The target was a PRD domain-containing protein, or possibly a single domain of it: MNNGAVINDVGEQAAQTERLADKMLQQVFALLSRHDIVPNDVQEQMLTSHVRAMAHRSISGEPLPEVDASLFEEISEDSMMLAREVVAQFGNLPDEEAWLLSVHFEVAKDNL

The starting binder was an antibody Fv: VH: QITLKESGPTLVKPTQTLTLTCTFSGFSPSLLNTQVSWIRQPPGKALEWLASINGNVPKRYNPSLKSRLTVTKDTSKNQVVLTMTNMDPVDTATYYCARDQNMDFIYWGQGTLVTVSS VL: DIQMTQSPSSLSTSVGDRVTITCRASQDTVDLLAWYQQKPGKAPKLLIYDDDNLGSGVASRFSGSGSGTDFTFTISSLQPEDVATYFCQQNIYADHTFGQGTKLEIK

Predicted structure:
Amino acid sequence: MNNGAVINDVGEQAAQTERLADKMLQQVFALLSRHDIVPNDVQEQMLTSHVRAMAHRSISGEPLPEVDASLFEEISEDSMMLAREVVAQFGNLPDEEAWLLSVHFEVAKDNL
Amino acid sequence: QITLKESGPTLVKPTQTLTLTCTFSGFSPSLLNTQVSWIRQPPGKALEWLASINGNVPKRYNPSLKSRLTVTKDTSKNQVVLTMTNMDPVDTATYYCARDQNMDFIYWGQGTLVTVSS
Amino acid sequence: DIQMTQSPSSLSTSVGDRVTITCRASQDTVDLLAWYQQKPGKAPKLLIYDDDNLGSGVASRFSGSGSGTDFTFTISSLQPEDVATYFCQQNIYADHTFGQGTKLEIK
Repeated sequence: MNNGAVINDVGEQAAQTERLADKMLQQVFALLSRHDIVPNDVQEQMLTSHVRAMAHRSISGEPLPEVDASLFEEISEDSMMLAREVVAQFGNLPDEEAWLLSVHFEVAKDNL
Repeated sequence: QITLKESGPTLVKPTQTLTLTCTFSGFSPSLLNTQVSWIRQPPGKALEWLASINGNVPKRYNPSLKSRLTVTKDTSKNQVVLTMTNMDPVDTATYYCARDQNMDFIYWGQGTLVTVSS
Repeated sequence: DIQMTQSPSSLSTSVGDRVTITCRASQDTVDLLAWYQQKPGKAPKLLIYDDDNLGSGVASRFSGSGSGTDFTFTISSLQPEDVATYFCQQNIYADHTFGQGTKLEIK
């Protein structure tokens, strides 16, 4: 981690995280709408919380905890494809982030 | 501190395969979790995104060119390689590699002009 | 695919003048739009991100505004070093589409 800025402002990093999270949520909801996926209220809250955590890891460099790939074998190709597009939009997160995110898309995709 | 440089042939004959390499300088660790994109610009025309590659995330390609493009990454050399098959004179362009940050292209290589001519 | 259409395609004006360039997207971008400057023979340089945020080290005479599908890039007082092509890029979808560009010249 290149921390040349030191720990000079925890509030600044938090502000950066919030701005990124808001941007990414806009991108996520636009993507889901384009594919006719409409989360219900609970699903939206969970997705929002998850995307905020992704933004935190993107800004801080904090690693994603180890994830077991076998837990995601039943995720549809469509949901995984969408999740990977979101991870690509972040530009600095590993593919395992898409595995976790895809669950949110998978559970929401059949609401309509 | 991060710099990018494109390298490869400047003249290619029609039907040949173009191979371009983007080399990162001033960055020692692997390219894991670093997204690199290839973007081209025909003389006097708009920029056109070609492909992107990031760590273990599957590669993304411009749909209109997907059948002709391959992008690979060599983390041990800090390199990303673009291959474009069946080159045609309309593919004459300056080819750039760029690093993005949430899809904003902040770091760009200097670009390399590739001319496709017999 | 999002189409990005810029207007005008070229512009010639005087030092000190206010310059306005527009970018129209074929779909709602949710204000996620960037502006780049490209000087002859050089790679593009990011000026504005997310519609109205100034890039690092970018002069304050540059600004962006707009919403939805219609966006405006402004140079408040044109300087000689601003001769370049300017173009927009949508950031709502990962397909990375760019405007055709606006070539800015000084009379």

The site combined helical stretches of the target, mainly Arg19 to Arg34 and Arg84 to Phe90, with the Gly91 to Pro94 loop and the residues just beyond it. The heavy chain lay mostly along the second stretch and the loop, and the light chain along the first. The two met at target Lys23, which formed salt bridges with H:Asp104 and L:Asp50.

We'll mark heavy and light chain residues with H: and L:, leave target residues unprefixed, and number each chain sequentially. All the structures and changes in binding came from computation, and none was measured.

## Design 1: H:R60Q

We begin in CDR-H2, where H:Arg60 rested against target Glu85. In the H:R60Q variant, the predicted interaction with the target was preserved. Glutamine only grazed Glu85, while H:Asn56 picked up a contact with Leu93. The positive charge here was apparently dispensable, but the starting sequence remained the best design so far.

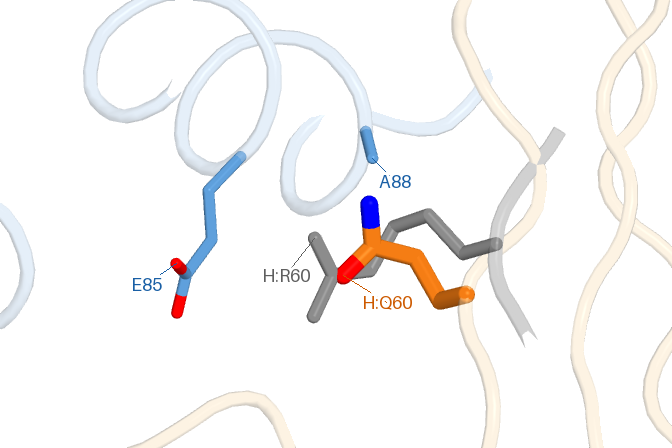
H:R60Q near Glu85 and Ala88, with the old side chain gray, the new one orange and target residues blue. Each close-up shows one of several predicted models, with close polar atoms joined by dashes; the text goes by what most predictions agree on, which may be fewer bonds.

## Design 2: L:Y93I

Over in CDR-L3, L:Tyr93 lay against Ala30 and Arg34. What happened to predicted binding with L:Y93I was that it went down. Isoleucine gave up those contacts and made a backbone hydrogen bond to Gln27, and L:Ile92 lost Ala30. Those losses may have outweighed the new packing of H:Met103 against Lys23, Met24 and Gln27.

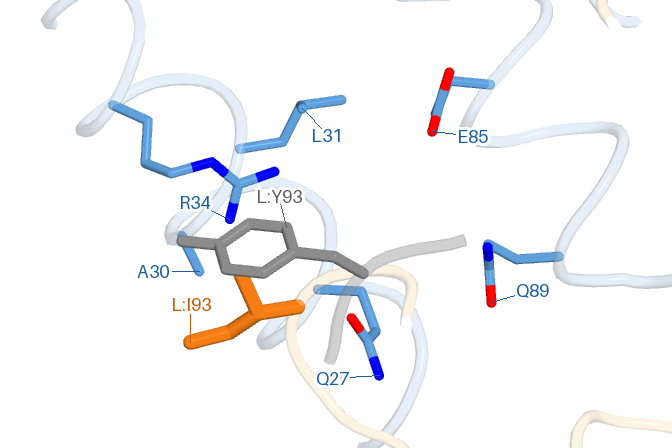
L:Y93I with target Gln27, Ala30 and Arg34.

## Design 3: H:V57E

H:Val57, in CDR-H2, sat against Asp95. The computed verdict on H:V57E was a large setback. The glutamate could not be placed reliably, so we have no contacts to interpret. Repulsion from the acidic Asp95 is a plausible guess.

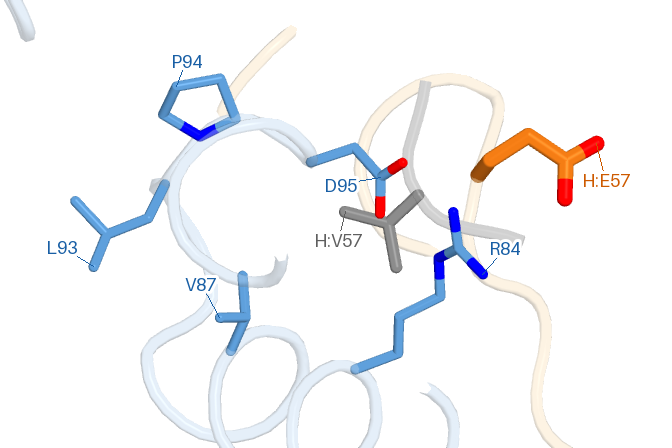
H:V57E with target Arg84, Pro94 and Asp95.

## Design 4: H:N102H

In CDR-H3, H:Asn102 touched Leu20 and Lys23, and its backbone hydrogen-bonded to Lys23 and to the backbone of Phe90. In the H:N102H variant, the modelled interaction was strengthened.

Histidine kept those bonds, nestled against Leu20 and Phe90, and added a hydrogen bond to Ser58. Next door, H:Met103 gained a backbone bond with Gln89, although L:Ile92 lost Ala30. The ring probably suited this spot by offering both a flat face for hydrophobic neighbours and a nitrogen for the serine. This became the best design so far.

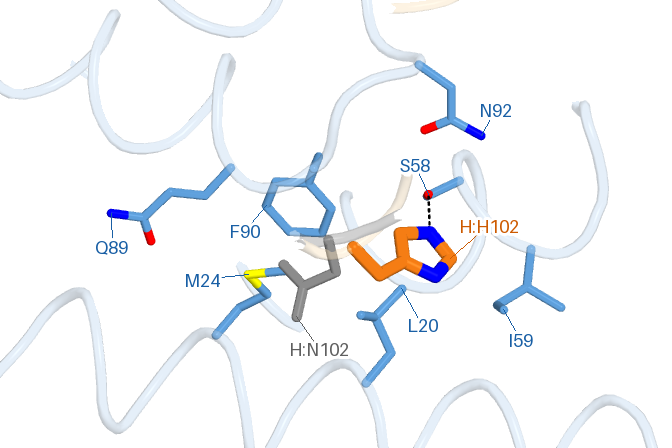
H:N102H among target Leu20, Ser58 and Phe90.

## Design 5: H:R60L

With the histidine carried forward, H:Arg60 only brushed Ala88. With H:R60L, predicted binding went down. Leucine settled against Ala88, H:His102 reached Met24, and L:Ile92 regained Ala30. Notice that added contacts did not make a better design. Since glutamine had been tolerated, this position near Glu85 may have preferred a polar side chain.

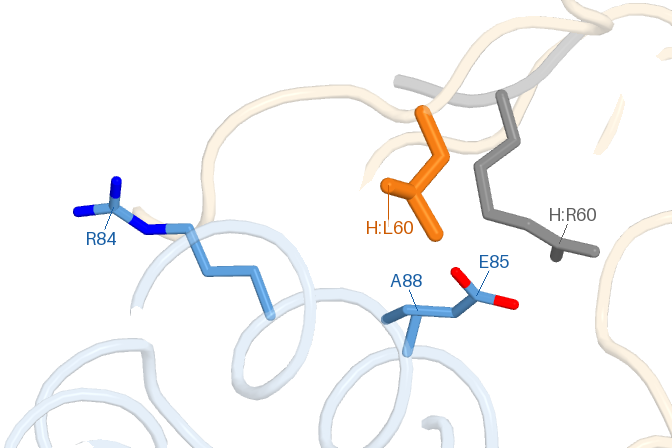
H:R60L beside target Arg84, Glu85 and Ala88.

## Design 6: H:Q101V

H:Gln101, in CDR-H3, made only glancing contact with Phe90 and Asn92. In summary, H:Q101V was predicted to be a neutral change. Valine was just as loosely engaged, which may explain why the swap mattered little, even with a new hydrogen bond from H:Arg99 to the Gly91 backbone. The mutation was not kept.

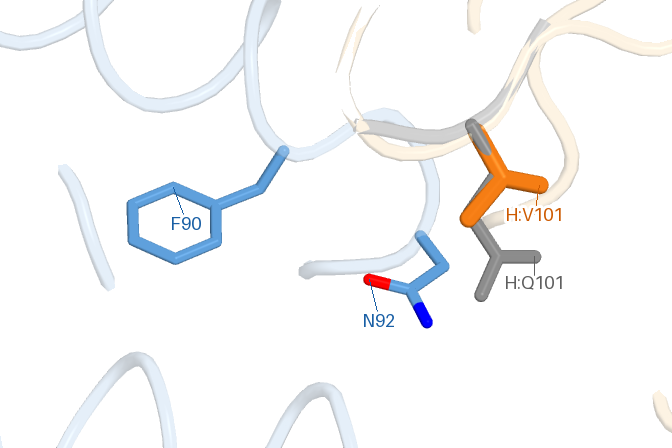
H:Q101V near target Phe90 and Asn92.

## Design 7: L:N91Y

In the best design so far, L:Asn91 of CDR-L3 was just within reach of Gln27. In the L:N91Y variant, the computed interaction was weakened. The tyrosine made a backbone hydrogen bond to Gln27, and L:Tyr93 gained contact with Leu31. These gains don't explain the result, though the larger ring may have been hard to accommodate.

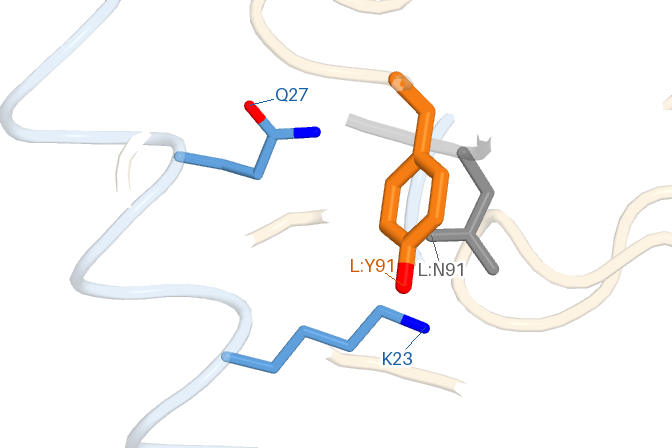
L:N91Y with target Lys23 and Gln27.

## Design 8: H:N56I

Back in CDR-H2, H:Asn56 leaned on Asp95. What happened with H:N56I was that expected binding fell. Isoleucine touched Val87 as well as Asp95, H:Val57 reached Arg84, and L:Tyr49 and L:Asn53 hydrogen-bonded to Arg19. However, H:Gln35 lost its hydrogen bonds to the backbone of Ala88 and Gly91. That grip was probably worth more than what replaced it.

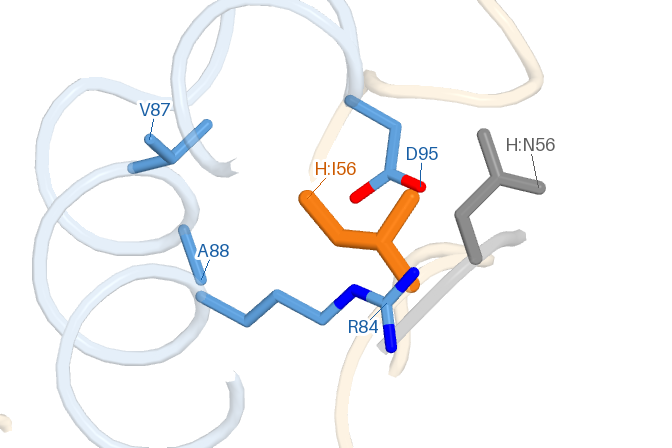
H:N56I near target Val87 and Asp95, with the old binder laid onto the new pose.

## Design 9: L:Y93V

By now, L:Tyr93 only skimmed Gln27 and Arg34. The prediction for L:Y93V was an improvement. Valine made light contact with Arg34, Glu85 and Gln89, and across the interface H:Asn56 gained a hydrogen bond to the Asp95 backbone.

The local contacts offer little explanation. Perhaps a smaller side chain let the Fv settle better. The slightly larger isoleucine had been a setback here, but it was tried before H:N102H, when the tyrosine had more packing to lose, so we can't separate size from context. H:N102H + L:Y93V became the best design so far.

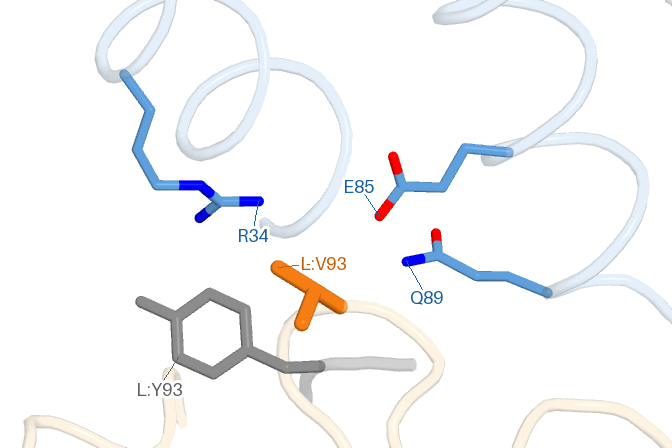
L:Y93V with target Arg34, Glu85 and Gln89.

## Design 10: H:T34I

H:Thr34, in CDR-H1, had a marginal contact with Gly91. In the H:T34I variant, the predicted interaction was weakened. Isoleucine was equally marginal, but H:Asn54 and H:Asn56 lost their hydrogen bonds to the backbone of Leu93 and Asp95, and H:Val57 moved from Asp95 to Arg84 and Ala88. The harm seems to have been indirect, passed through CDR-H2.

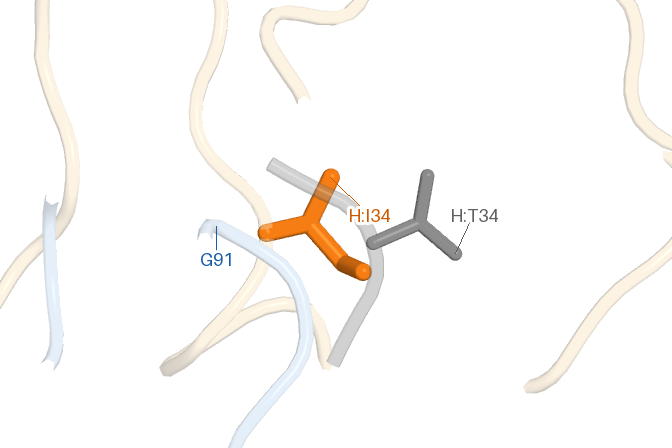
H:T34I beside target Gly91.

## Design 11: H:N54Y

Within CDR-H2 itself, H:Asn54 hydrogen-bonded to the Leu93 backbone. With H:N54Y, modelled binding went down sharply. Tyrosine still bonded to Leu93 and added packing against Val87, Ala88 and Gly91. Among the changes nearby, H:Gln35 lost its hold on Gly91, and H:Asn56 switched from the backbone of Asp95 to its side chain. The bulky ring likely crowded H:Gln35 off the target loop.

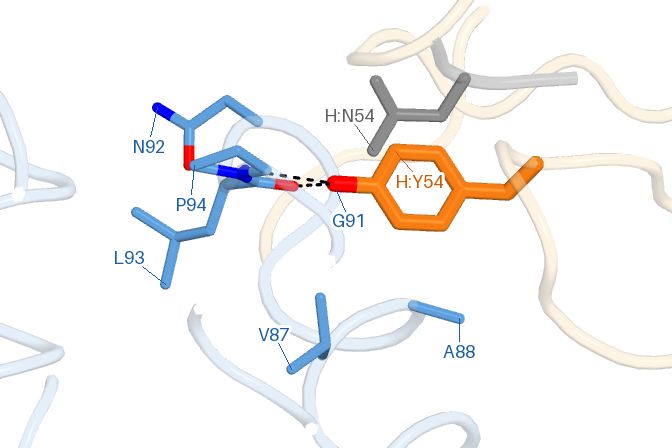
H:N54Y among target Val87, Ala88, Gly91 and Leu93.

## Design 12: H:M103F

H:Met103, in CDR-H3, lay among Lys23, Met24, Gln27 and Gln89, sharing a backbone hydrogen bond with Gln89. In short, H:M103F was a large predicted setback. Phenylalanine kept the same partners, but H:Asn33 lost Pro94 and L:Val30 lost Ala30. A rigid ring may have fitted between the helices less well than flexible methionine, loosening the edges of the interface.

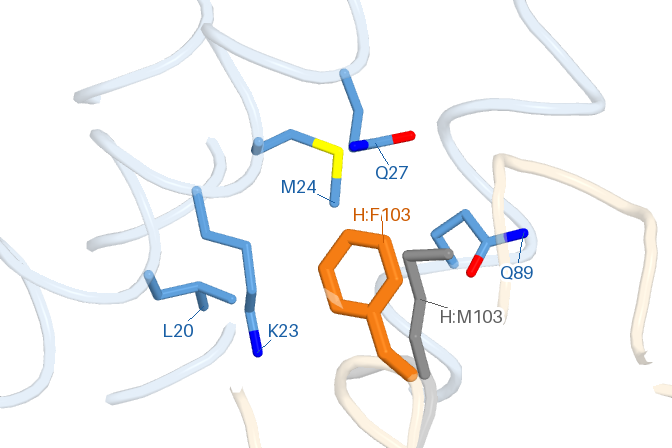
H:M103F among target Lys23, Met24, Gln27 and Gln89.

## Design 13: L:I92N

L:Ile92, in CDR-L3, lightly touched Gln27, Arg34 and Gln89. In the L:I92N variant, the computed interaction was greatly weakened. Asparagine retained only a faint contact with Gln89, and on the other chain H:Asn54 and H:Asn56 lost their bonds to the target backbone. The isoleucine's hydrophobic bulk may have helped position the Fv despite its slight direct contact.

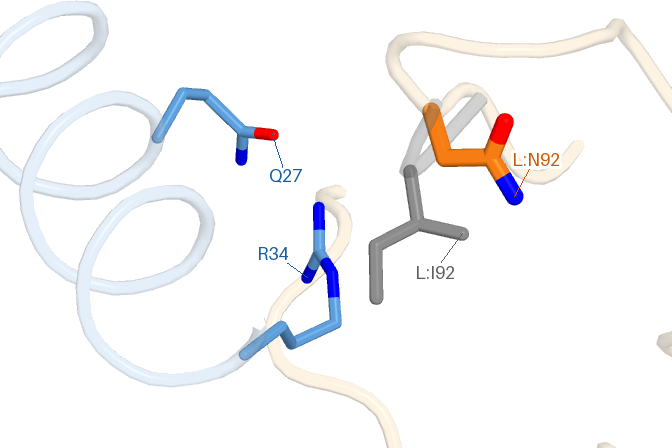
L:I92N near target Gln27 and Arg34.

## Design 14: H:R60Y

H:Arg60 now sat at the fringe of Glu85 and Ala88. What happened to predicted binding with H:R60Y was that it dropped steeply. Tyrosine pressed against both and hydrogen-bonded to the Glu85 backbone. Meanwhile, H:Asn56 lost its bond to the Asp95 backbone, H:Val57 left Asp95, and H:Pro58 left Arg84. Taken with glutamine and leucine, this suggests that CDR-H2 was best served by a flexible, polar residue here.

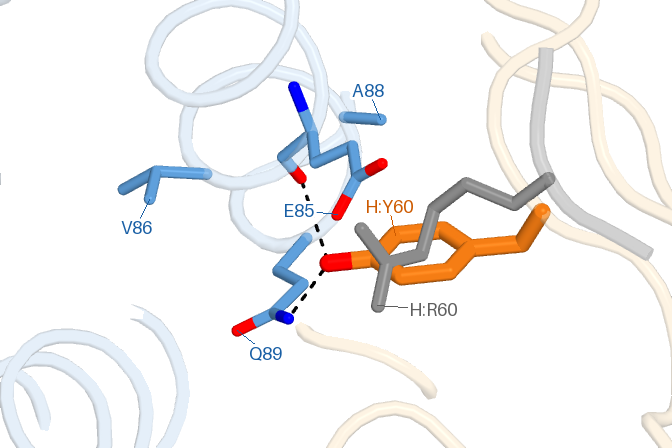
H:R60Y near target Glu85 and Ala88, with the old binder laid onto the new pose.

## Design 15: H:N56D

H:Asn56 lay against Asp95 and hydrogen-bonded to its backbone and to Glu96. The computed summary for H:N56D was a neutral change. Aspartate lost those bonds and scarcely reached Asp95. The contacts don't explain why an acid was tolerated beside acidic residues, though the bonds may simply have contributed little. The asparagine stayed.

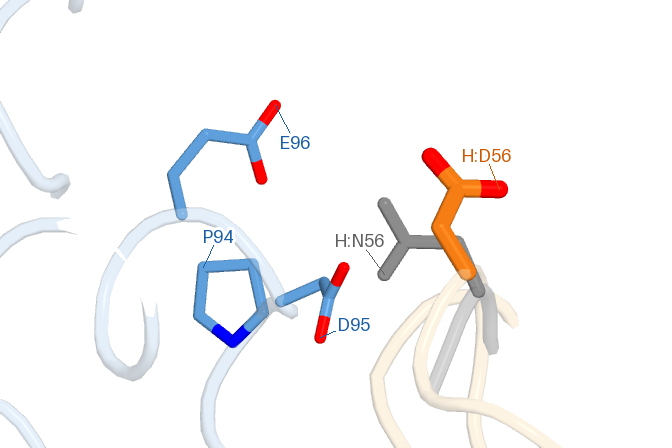
H:N56D with target Pro94, Asp95 and Glu96.

## Design 16: H:V57F

H:Val57 rested on Pro94 and Asp95. In the H:V57F variant, the predicted interaction was preserved. The pose shifted, with phenylalanine spanning Arg84, Val87, Ala88 and Asp95. H:Asn54 traded its bond to Leu93 for Ala88, H:Asn56 traded the Asp95 backbone for Arg84, H:Pro58 reached Met81, and H:His102 lost its backbone bond with Gln89. Gains and losses presumably cancelled, and the mutation was not kept.

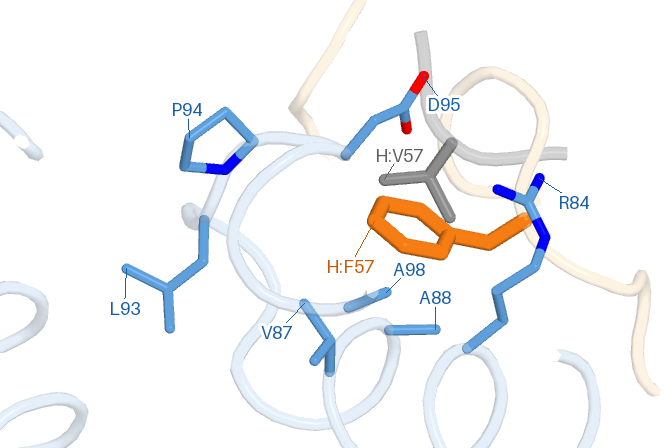
H:V57F among target Arg84, Val87, Ala88 and Asp95.

## What to take away

The best design overall was H:N102H + L:Y93V: VH: QITLKESGPTLVKPTQTLTLTCTFSGFSPSLLNTQVSWIRQPPGKALEWLASINGNVPKRYNPSLKSRLTVTKDTSKNQVVLTMTNMDPVDTATYYCARDQHMDFIYWGQGTLVTVSS VL: DIQMTQSPSSLSTSVGDRVTITCRASQDTVDLLAWYQQKPGKAPKLLIYDDDNLGSGVASRFSGSGSGTDFTFTISSLQPEDVATYFCQQNIVADHTFGQGTKLEIK

It was predicted to bind far better than the starting design, with moderate confidence in the modelled interface.

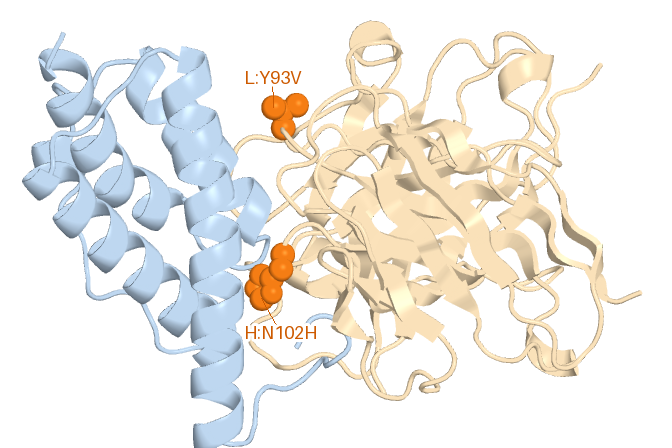
The final complex, with the target pale blue, the binder pale orange and the side chains of H:N102H + L:Y93V as orange spheres.

So what did this target want? At the centre, the predictions favored histidine at H:102, combining packing against Leu20 and Phe90 with a hydrogen bond to Ser58, and flexible methionine over phenylalanine at H:103. Around them, H:Asp104 and L:Asp50 paired with Lys23, while L:Val30 and L:Leu32 covered the same helix, although none of these was varied.

Along the target loop, the predictions favored keeping the amides of H:Gln35 and H:Asn54 bonded to the target backbone. They also favored a small polar residue at H:56, a hydrophobic one at H:57 and a flexible polar one at H:60. In CDR-L3, they favored retaining L:Asn91 and L:Ile92, with compact valine at L:93 in the presence of H:His102.

The changes to avoid, by these predictions, were an acid at H:57, asparagine at L:92, isoleucine at H:34 or H:56, leucine at H:60, and aromatic rings at H:54, H:60, H:103 or L:91. Several of these gained contacts locally while their neighbours lost them, so judge each mutation by what it does to the whole interface.